The target is dTTP/UTP pyrophosphatase.

Target sequence: MNREIILASSSPRRVELLKQIGLPFRVFCCEVDETPPPGLNPGQLVELLAERKAAGIAGKVDRGIVLGADTVVVCQGQLLGKPLDAEDAARMLGKLQGGAHEVYTGVALVEAESGRRSVTHEKTVVYFRPLGENEIRRYAATGEPLDKAGAYAVQGLAAVFIHRLEGCYTNVVGLPLARLAVMLKEFGYEVL

Starting nanobody, numbered sequentially along the chain: EVQLVESGGGLVQPGGSLRLSCAASRFLIRVYSMYWVRQAPGKGLEWVSEIKPGDGSTKYPDSVKGRFTISRDNAKNTLYLQMNSLRPEDTAVYYCAAGLGPRYFGPGRPIITYRGQGTLVTVSS

In silico complex, binder last:
Amino acid sequence: MNREIILASSSPRRVELLKQIGLPFRVFCCEVDETPPPGLNPGQLVELLAERKAAGIAGKVDRGIVLGADTVVVCQGQLLGKPLDAEDAARMLGKLQGGAHEVYTGVALVEAESGRRSVTHEKTVVYFRPLGENEIRRYAATGEPLDKAGAYAVQGLAAVFIHRLEGCYTNVVGLPLARLAVMLKEFGYEVL
Amino acid sequence: EVQLVESGGGLVQPGGSLRLSCAASRFLIRVYSMYWVRQAPGKGLEWVSEIKPGDGSTKYPDSVKGRFTISRDNAKNTLYLQMNSLRPEDTAVYYCAAGLGPRYFGPGRPIITYRGQGTLVTVSS
Repeated sequence: MNREIILASSSPRRVELLKQIGLPFRVFCCEVDETPPPGLNPGQLVELLAERKAAGIAGKVDRGIVLGADTVVVCQGQLLGKPLDAEDAARMLGKLQGGAHEVYTGVALVEAESGRRSVTHEKTVVYFRPLGENEIRRYAATGEPLDKAGAYAVQGLAAVFIHRLEGCYTNVVGLPLARLAVMLKEFGYEVL
Repeated sequence: EVQLVESGGGLVQPGGSLRLSCAASRFLIRVYSMYWVRQAPGKGLEWVSEIKPGDGSTKYPDSVKGRFTISRDNAKNTLYLQMNSLRPEDTAVYYCAAGLGPRYFGPGRPIITYRGQGTLVTVSS
């Protein structure tokens, strides 16, 4: 059964991850209200936002499995967004260095024909080795952190900062592929 | 622009019946949990019915259970509320709403994505 996968995300990283596993898809995304209600923990937050993105697109198409996703970085109980500039990136990296932080990605599948849906999240703990101030500044100056939550990219130059992961690597990139494969199987879609 | 437009409100005697309609445009109601909520004079919002996407299961608070029936017609993209055995305390502005379901805060506090302008129901002699 050739059901179409519709990625409700413009993230280049999520596009590349789906290409990596050979999953045929098209991109269709639109603006959604990303204002979270108060009182959600990080797992609930990313699930809500992933579901909003998927449902918003599923309401605009007649058929297909719509995939929504949302990723946040949490350090010492605080959400880290994208840095404002290189100096802000260095500040964020100073918080992350020599310690652990969490990456949460929410994943939502919505079948457009029926409204049937599945929503979950993945959590991964990321460990940075100790970093010197000069090393942080040099990385921030590359520009790589500026469009990344938490001011780093695990697939890029910041790979040299990460000495351990506990969990799913592709979750840190932006889409937990193993969990996605299980969710798709529940909808009768086999990746492999 | 997404819109929900309620209709069918009006004046009705106690014990009477009324059917509300909500026409949705620029989104498909089948992918959302749909709600009727009401606001009586001087009171906060009270949910009065929920219908889920997929299996179409419904829920009601005790105050209206057995008297109100939520339904939807996905082909017409329209939500309905059948209200029977109406009482003066059912007097309120009734709103149609779309959300993602109760799993975040329960039926009484759903996360509302879209809401209509409301239609007034008055139950009075």

All structures and outcomes here are computed rather than measured, with each mutation's effect inferred from how a structure prediction model rates the interface.

The first variant changes the binder's leucine 28 to lysine in CDR1 and phenylalanine 105 to glycine in CDR3. Predicted binding is much stronger, and this becomes the current lead. Lys28 rests against target Gly59 as the leucine does, though without the backbone hydrogen bond, while Gly105 gives up the phenyl ring's contact with target Pro37 and Leu40. These losses do not explain the gain, and neither mutation can be credited alone.

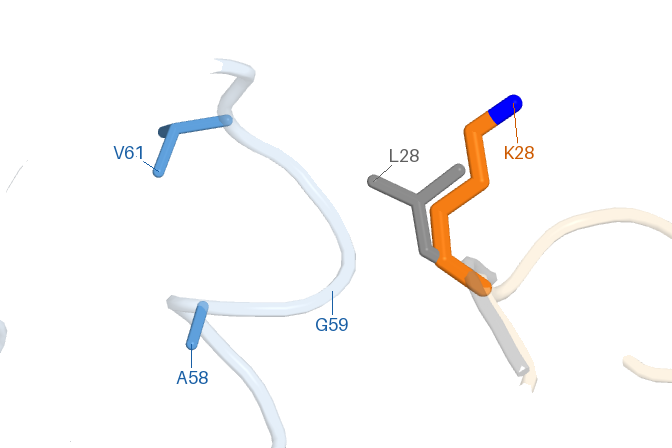
Leucine 28 to lysine, with the old side chain gray, the new one orange, and target Ala58, Gly59 and Val61 blue. Throughout, dashed lines are the polar contacts of just the one model drawn; a bond that most other predictions lack is treated as absent in the text.

Mutating tyrosine 32 to lysine in CDR1 ranks far lower than the current lead. The tyrosine lies against Ala55 on a target helix, and with lysine the model cannot place the binder confidently. A flexible, charged side chain is probably a poor cover for alanine's methyl group.

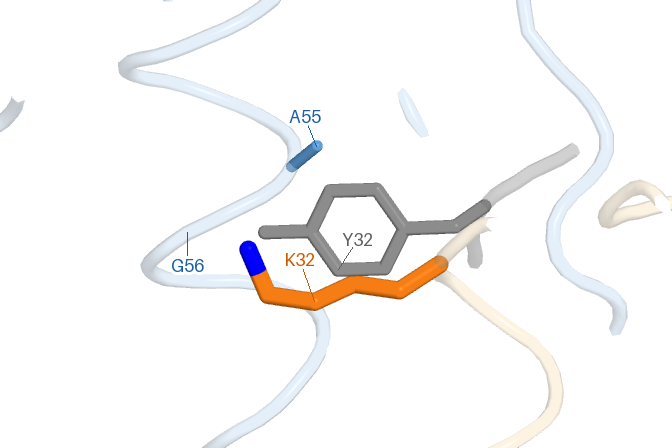
Tyrosine 32 to lysine, beside target Ala55 and Gly56.

Tyrosine 32 to serine, together with tyrosine 104 to lysine in CDR3, is predicted to be strongly deleterious. In the current lead, Tyr104 sits against target Glu47 and Leu48 and hydrogen bonds to Glu51 and the Glu47 backbone. The variant has no reliable pose, and the cause could be losing this ring, the one on target Ala55, or both.

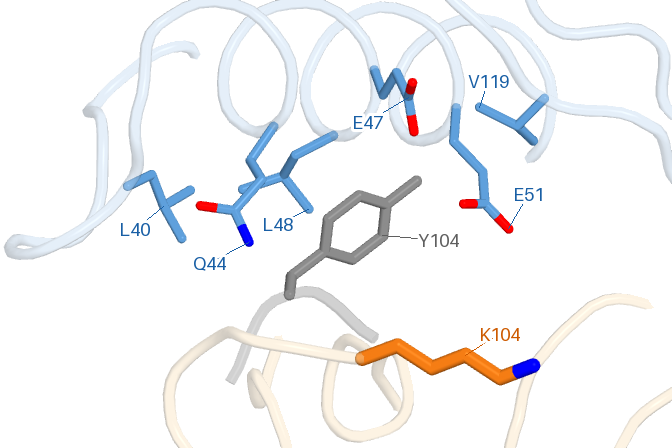
Tyrosine 104 to lysine, overlaid on the lead's pose near target Glu47, Leu48 and Glu51.

With phenylalanine 27 to tyrosine and valine 31 to glutamine, both in CDR1, the nanobody is much less likely to bind, by the model. Phe27 only grazes target Gly59, whereas Val31 fits against target Ala58 and Gly59 and hydrogen bonds through its backbone to Arg117. The variant's placement is uncertain. Valine's closer involvement makes its replacement the likelier cause, though the pair does not establish this.

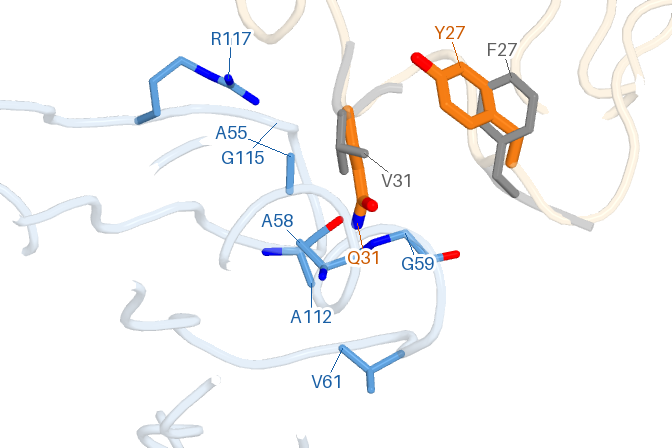
Valine 31 to glutamine and phenylalanine 27 to tyrosine, overlaid on the lead's pose near target Ala58, Gly59 and Arg117.

Changing leucine 100 to glutamine in CDR3 scores below the current lead. Both side chains contact target Leu48 and Glu51, but the variant loses the contact between binder Tyr32 and target Ala55. A polar amide may suit this partly nonpolar patch less well than leucine does.

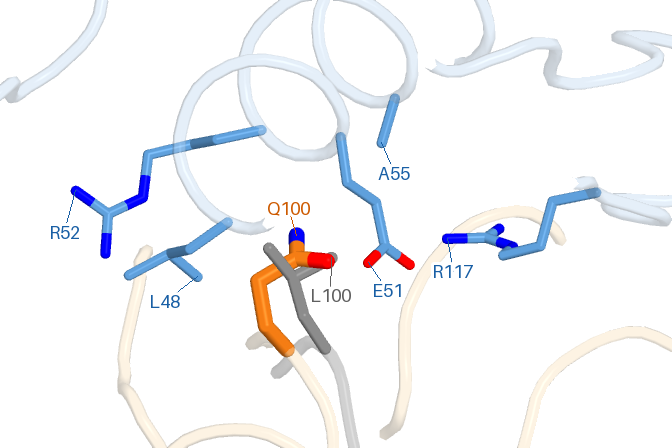
Leucine 100 to glutamine, among target Leu48, Glu51, Arg52 and Ala55.

For tyrosine 32 to valine, predicted binding is much weaker. The model settles on no dependable arrangement to compare with the ring's contact on target Ala55. Nonpolar character alone seems insufficient here, perhaps because valine lacks the ring's reach and flat face.

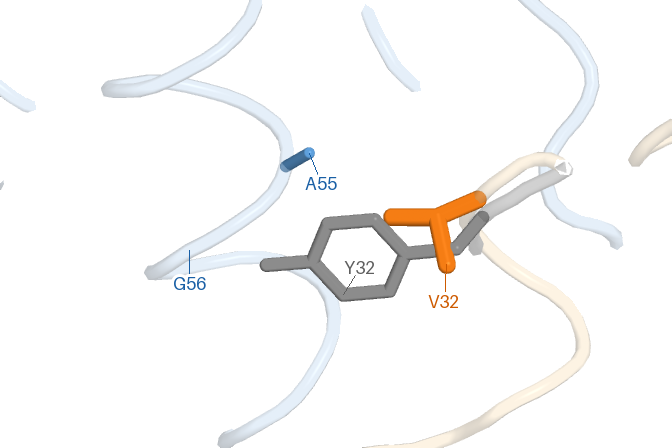
Tyrosine 32 to valine, overlaid on the lead's pose beside target Ala55 and Gly56.

A variant pairing valine 31 to threonine with tyrosine 104 to glutamine ranks far lower. Threonine brings a hydroxyl to the position facing target Ala58 and Gly59, and glutamine removes the ring that lies along target Glu47 and Leu48. Either could be costly, and the modelled complex is too uncertain to show new contacts.

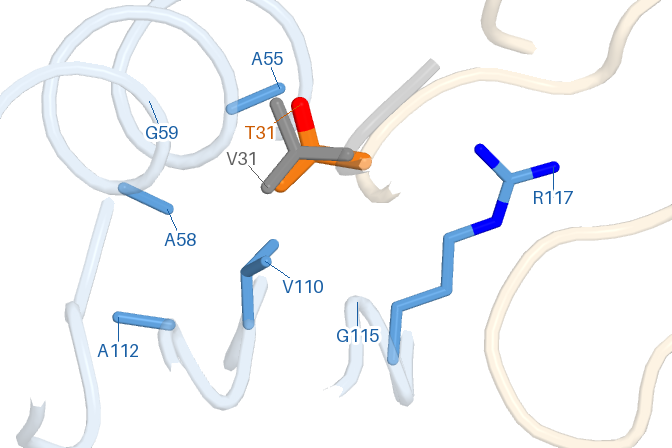
Valine 31 to threonine, near target Ala58, Gly59 and Arg117.

Combining tyrosine 32 to phenylalanine with leucine 100 to alanine is predicted to be deleterious. Phe32 keeps the contact with target Ala55, but Ala100 scarcely reaches target Leu48 and Glu51, and binder Gly54 loses its backbone hydrogen bond with target Ser114. Thinner packing at position 100 is a plausible cause, although the missing tyrosine hydroxyl cannot be excluded.

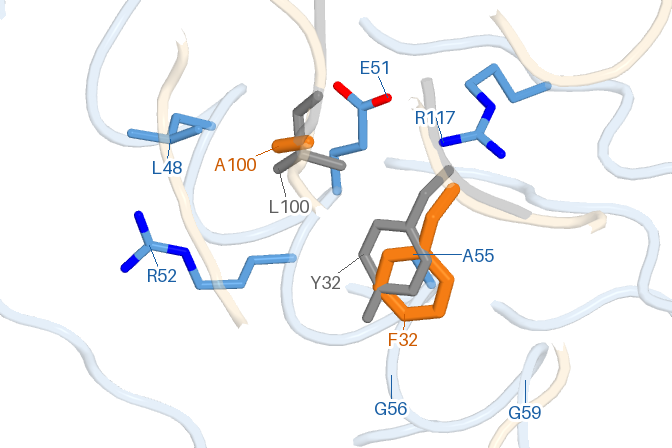
Leucine 100 to alanine and tyrosine 32 to phenylalanine, with target Leu48, Glu51 and Ala55.

In CDR2, glycine 54 to isoleucine scores above the current lead and is carried forward. Glycine's backbone hydrogen bond with target Ser114 gives way to packing against Gly115 and Arg116 on a target strand. Binder Pro53 loses its contacts, while Lys28 and Arg30 gain hydrogen bonds to the backbone of target Gly59 and Glu113, respectively. Having a side chain against the strand may help seat the neighbouring CDR1.

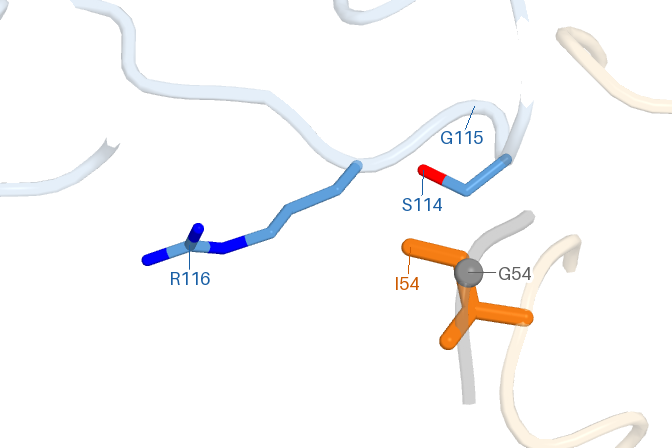
Glycine 54 to isoleucine, beside target Ser114, Gly115 and Arg116.

Arginine 26 to tyrosine, in CDR1, makes predicted binding much weaker. Either residue only brushes target Lys60, so the contacts leave the drop unexplained.

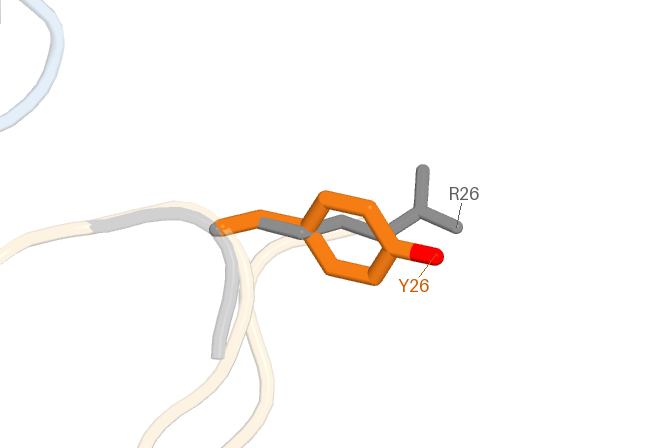
Arginine 26 to tyrosine, with no target residue close enough to be drawn.

The mutation of valine 31 to leucine ranks far below the current lead. Val31 nestles among target Ala58, Gly59 and Gly115, while the leucine variant cannot be positioned with confidence. Since leucine is also nonpolar, size or shape is the probable problem: these small target residues bring the backbone close and may leave little spare room.

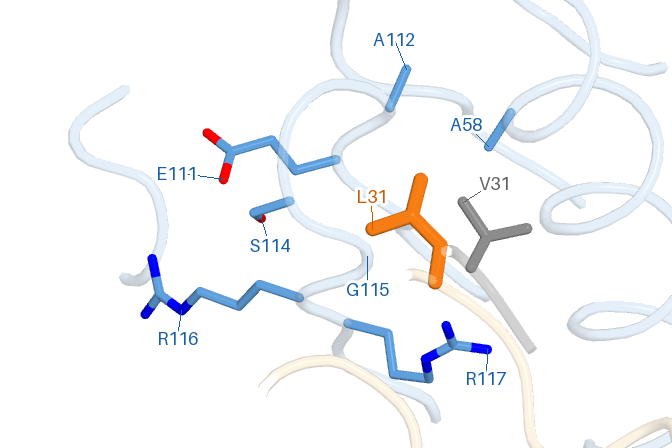
Valine 31 to leucine, overlaid on the lead's pose near target Ala58, Gly115 and Arg117.

Isoleucine 54 to asparagine is predicted to be about neutral, and the current lead keeps isoleucine. Asn54 still leans on target Arg116, although both it and binder Val31 lose touch with target Gly115. Reaching Arg116 may matter more here than being hydrophobic.

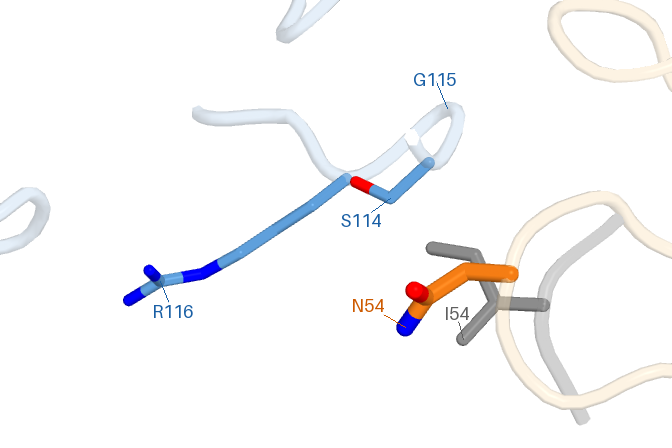
Isoleucine 54 to asparagine, beside target Ser114, Gly115 and Arg116.

With arginine 30 to lysine in CDR1 and tyrosine 104 to arginine, the model finds binding much less likely. Arg30 hydrogen bonds to the backbone of target Val61, Ala112 and Glu113, of which lysine retains only Glu113. Arg104 makes a backbone hydrogen bond to target Gln44 but loses the tyrosine's interactions with Glu47, Leu48 and Glu51. Both sites lose contacts, so the blame cannot be assigned to one.

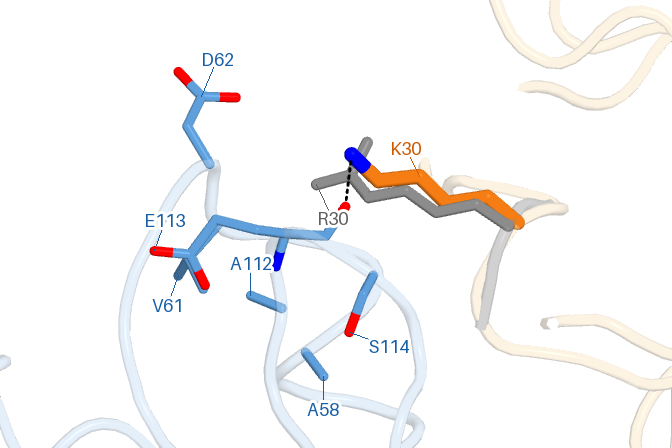
Arginine 30 to lysine, near target Val61, Ala112 and Glu113.

Changing the binder's threonine 113 to glutamate in CDR3 is predicted to be beneficial, and the variant becomes the current lead. Threonine has no consistent partner, whereas glutamate lies against target Arg52 and forms a salt bridge with it. The longer, negatively charged side chain appears to add an interaction without disturbing the others.

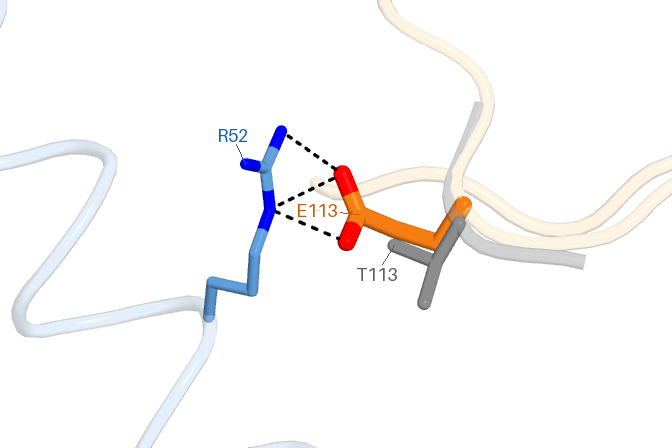
Threonine 113 to glutamate, with target Arg52.

Tyrosine 32 to threonine scores far below this lead. The short side chain makes only glancing contact with target Ala55 and Arg117, and binder Arg30 loses its hydrogen bond to target Val61. A new salt bridge between binder Lys28 and target Asp62 apparently cannot make up for the ring's packing on Ala55.

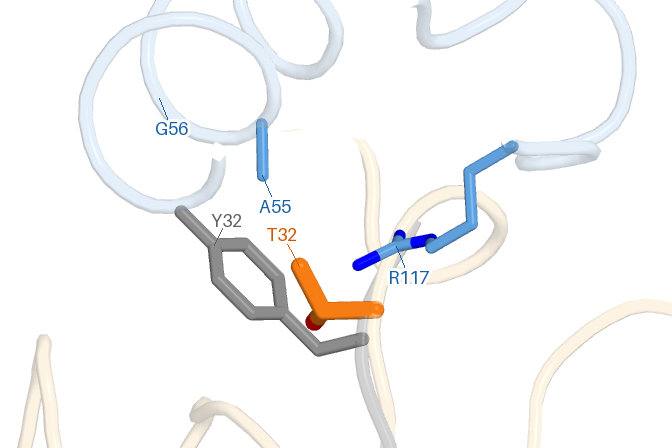
Tyrosine 32 to threonine, near target Ala55, Gly56 and Arg117.

For leucine 100 to asparagine, predicted binding is much weaker. Leucine contacts target Glu51 and Arg52, while asparagine keeps Glu51 and adds a hydrogen bond to target Arg117. Binder Tyr104 also shifts, gaining contact with target Gln44 and a hydrogen bond to the Glu47 side chain but losing its bonds to Glu51 and the Glu47 backbone. Leucine may therefore both pack on the helix and support the binder's nearby aromatic residues.

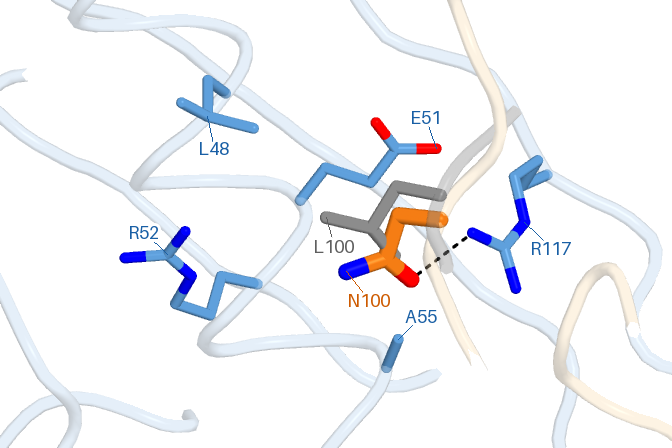
Leucine 100 to asparagine, among target Glu51, Arg52 and Arg117.

The best design overall carries leucine 28 to lysine, glycine 54 to isoleucine, phenylalanine 105 to glycine and threonine 113 to glutamate. It ranks far higher than the start, and its interface is modelled with confidence.

Final sequence: EVQLVESGGGLVQPGGSLRLSCAASRFKIRVYSMYWVRQAPGKGLEWVSEIKPIDGSTKYPDSVKGRFTISRDNAKNTLYLQMNSLRPEDTAVYYCAAGLGPRYGGPGRPIIEYRGQGTLVTVSS

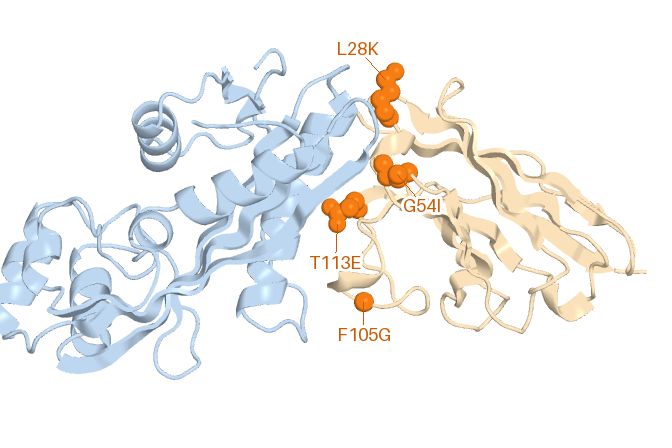
The final complex, with the target pale blue, the binder pale orange and side chains that differ from the start as orange spheres.

The predictions favor a binder that covers the target's helical surface from Glu47 to Gly59 with well-fitted nonpolar and aromatic side chains. That means a compact valine at binder position 31 against target Ala58 and Gly59, an aromatic ring at 32 over Ala55, leucine at 100 against Glu51 and Arg52, and tyrosine at 104 to pack and hydrogen bond around Glu47, Leu48 and Glu51. Around this core, they favor glutamate at binder position 113 to pair with target Arg52, and a side chain at 54, either isoleucine or asparagine, that reaches target Arg116. Binder Arg30 ties into the backbone of the target's loops, though the evidence for it, as for Tyr104, Lys28 and Gly105, comes only from paired mutations.

The predictions disfavor lysine or small side chains at binder position 32, the bulkier leucine at 31 and polar amides at 100. They also disfavor tyrosine in place of binder Arg26, despite how little that position touches the target.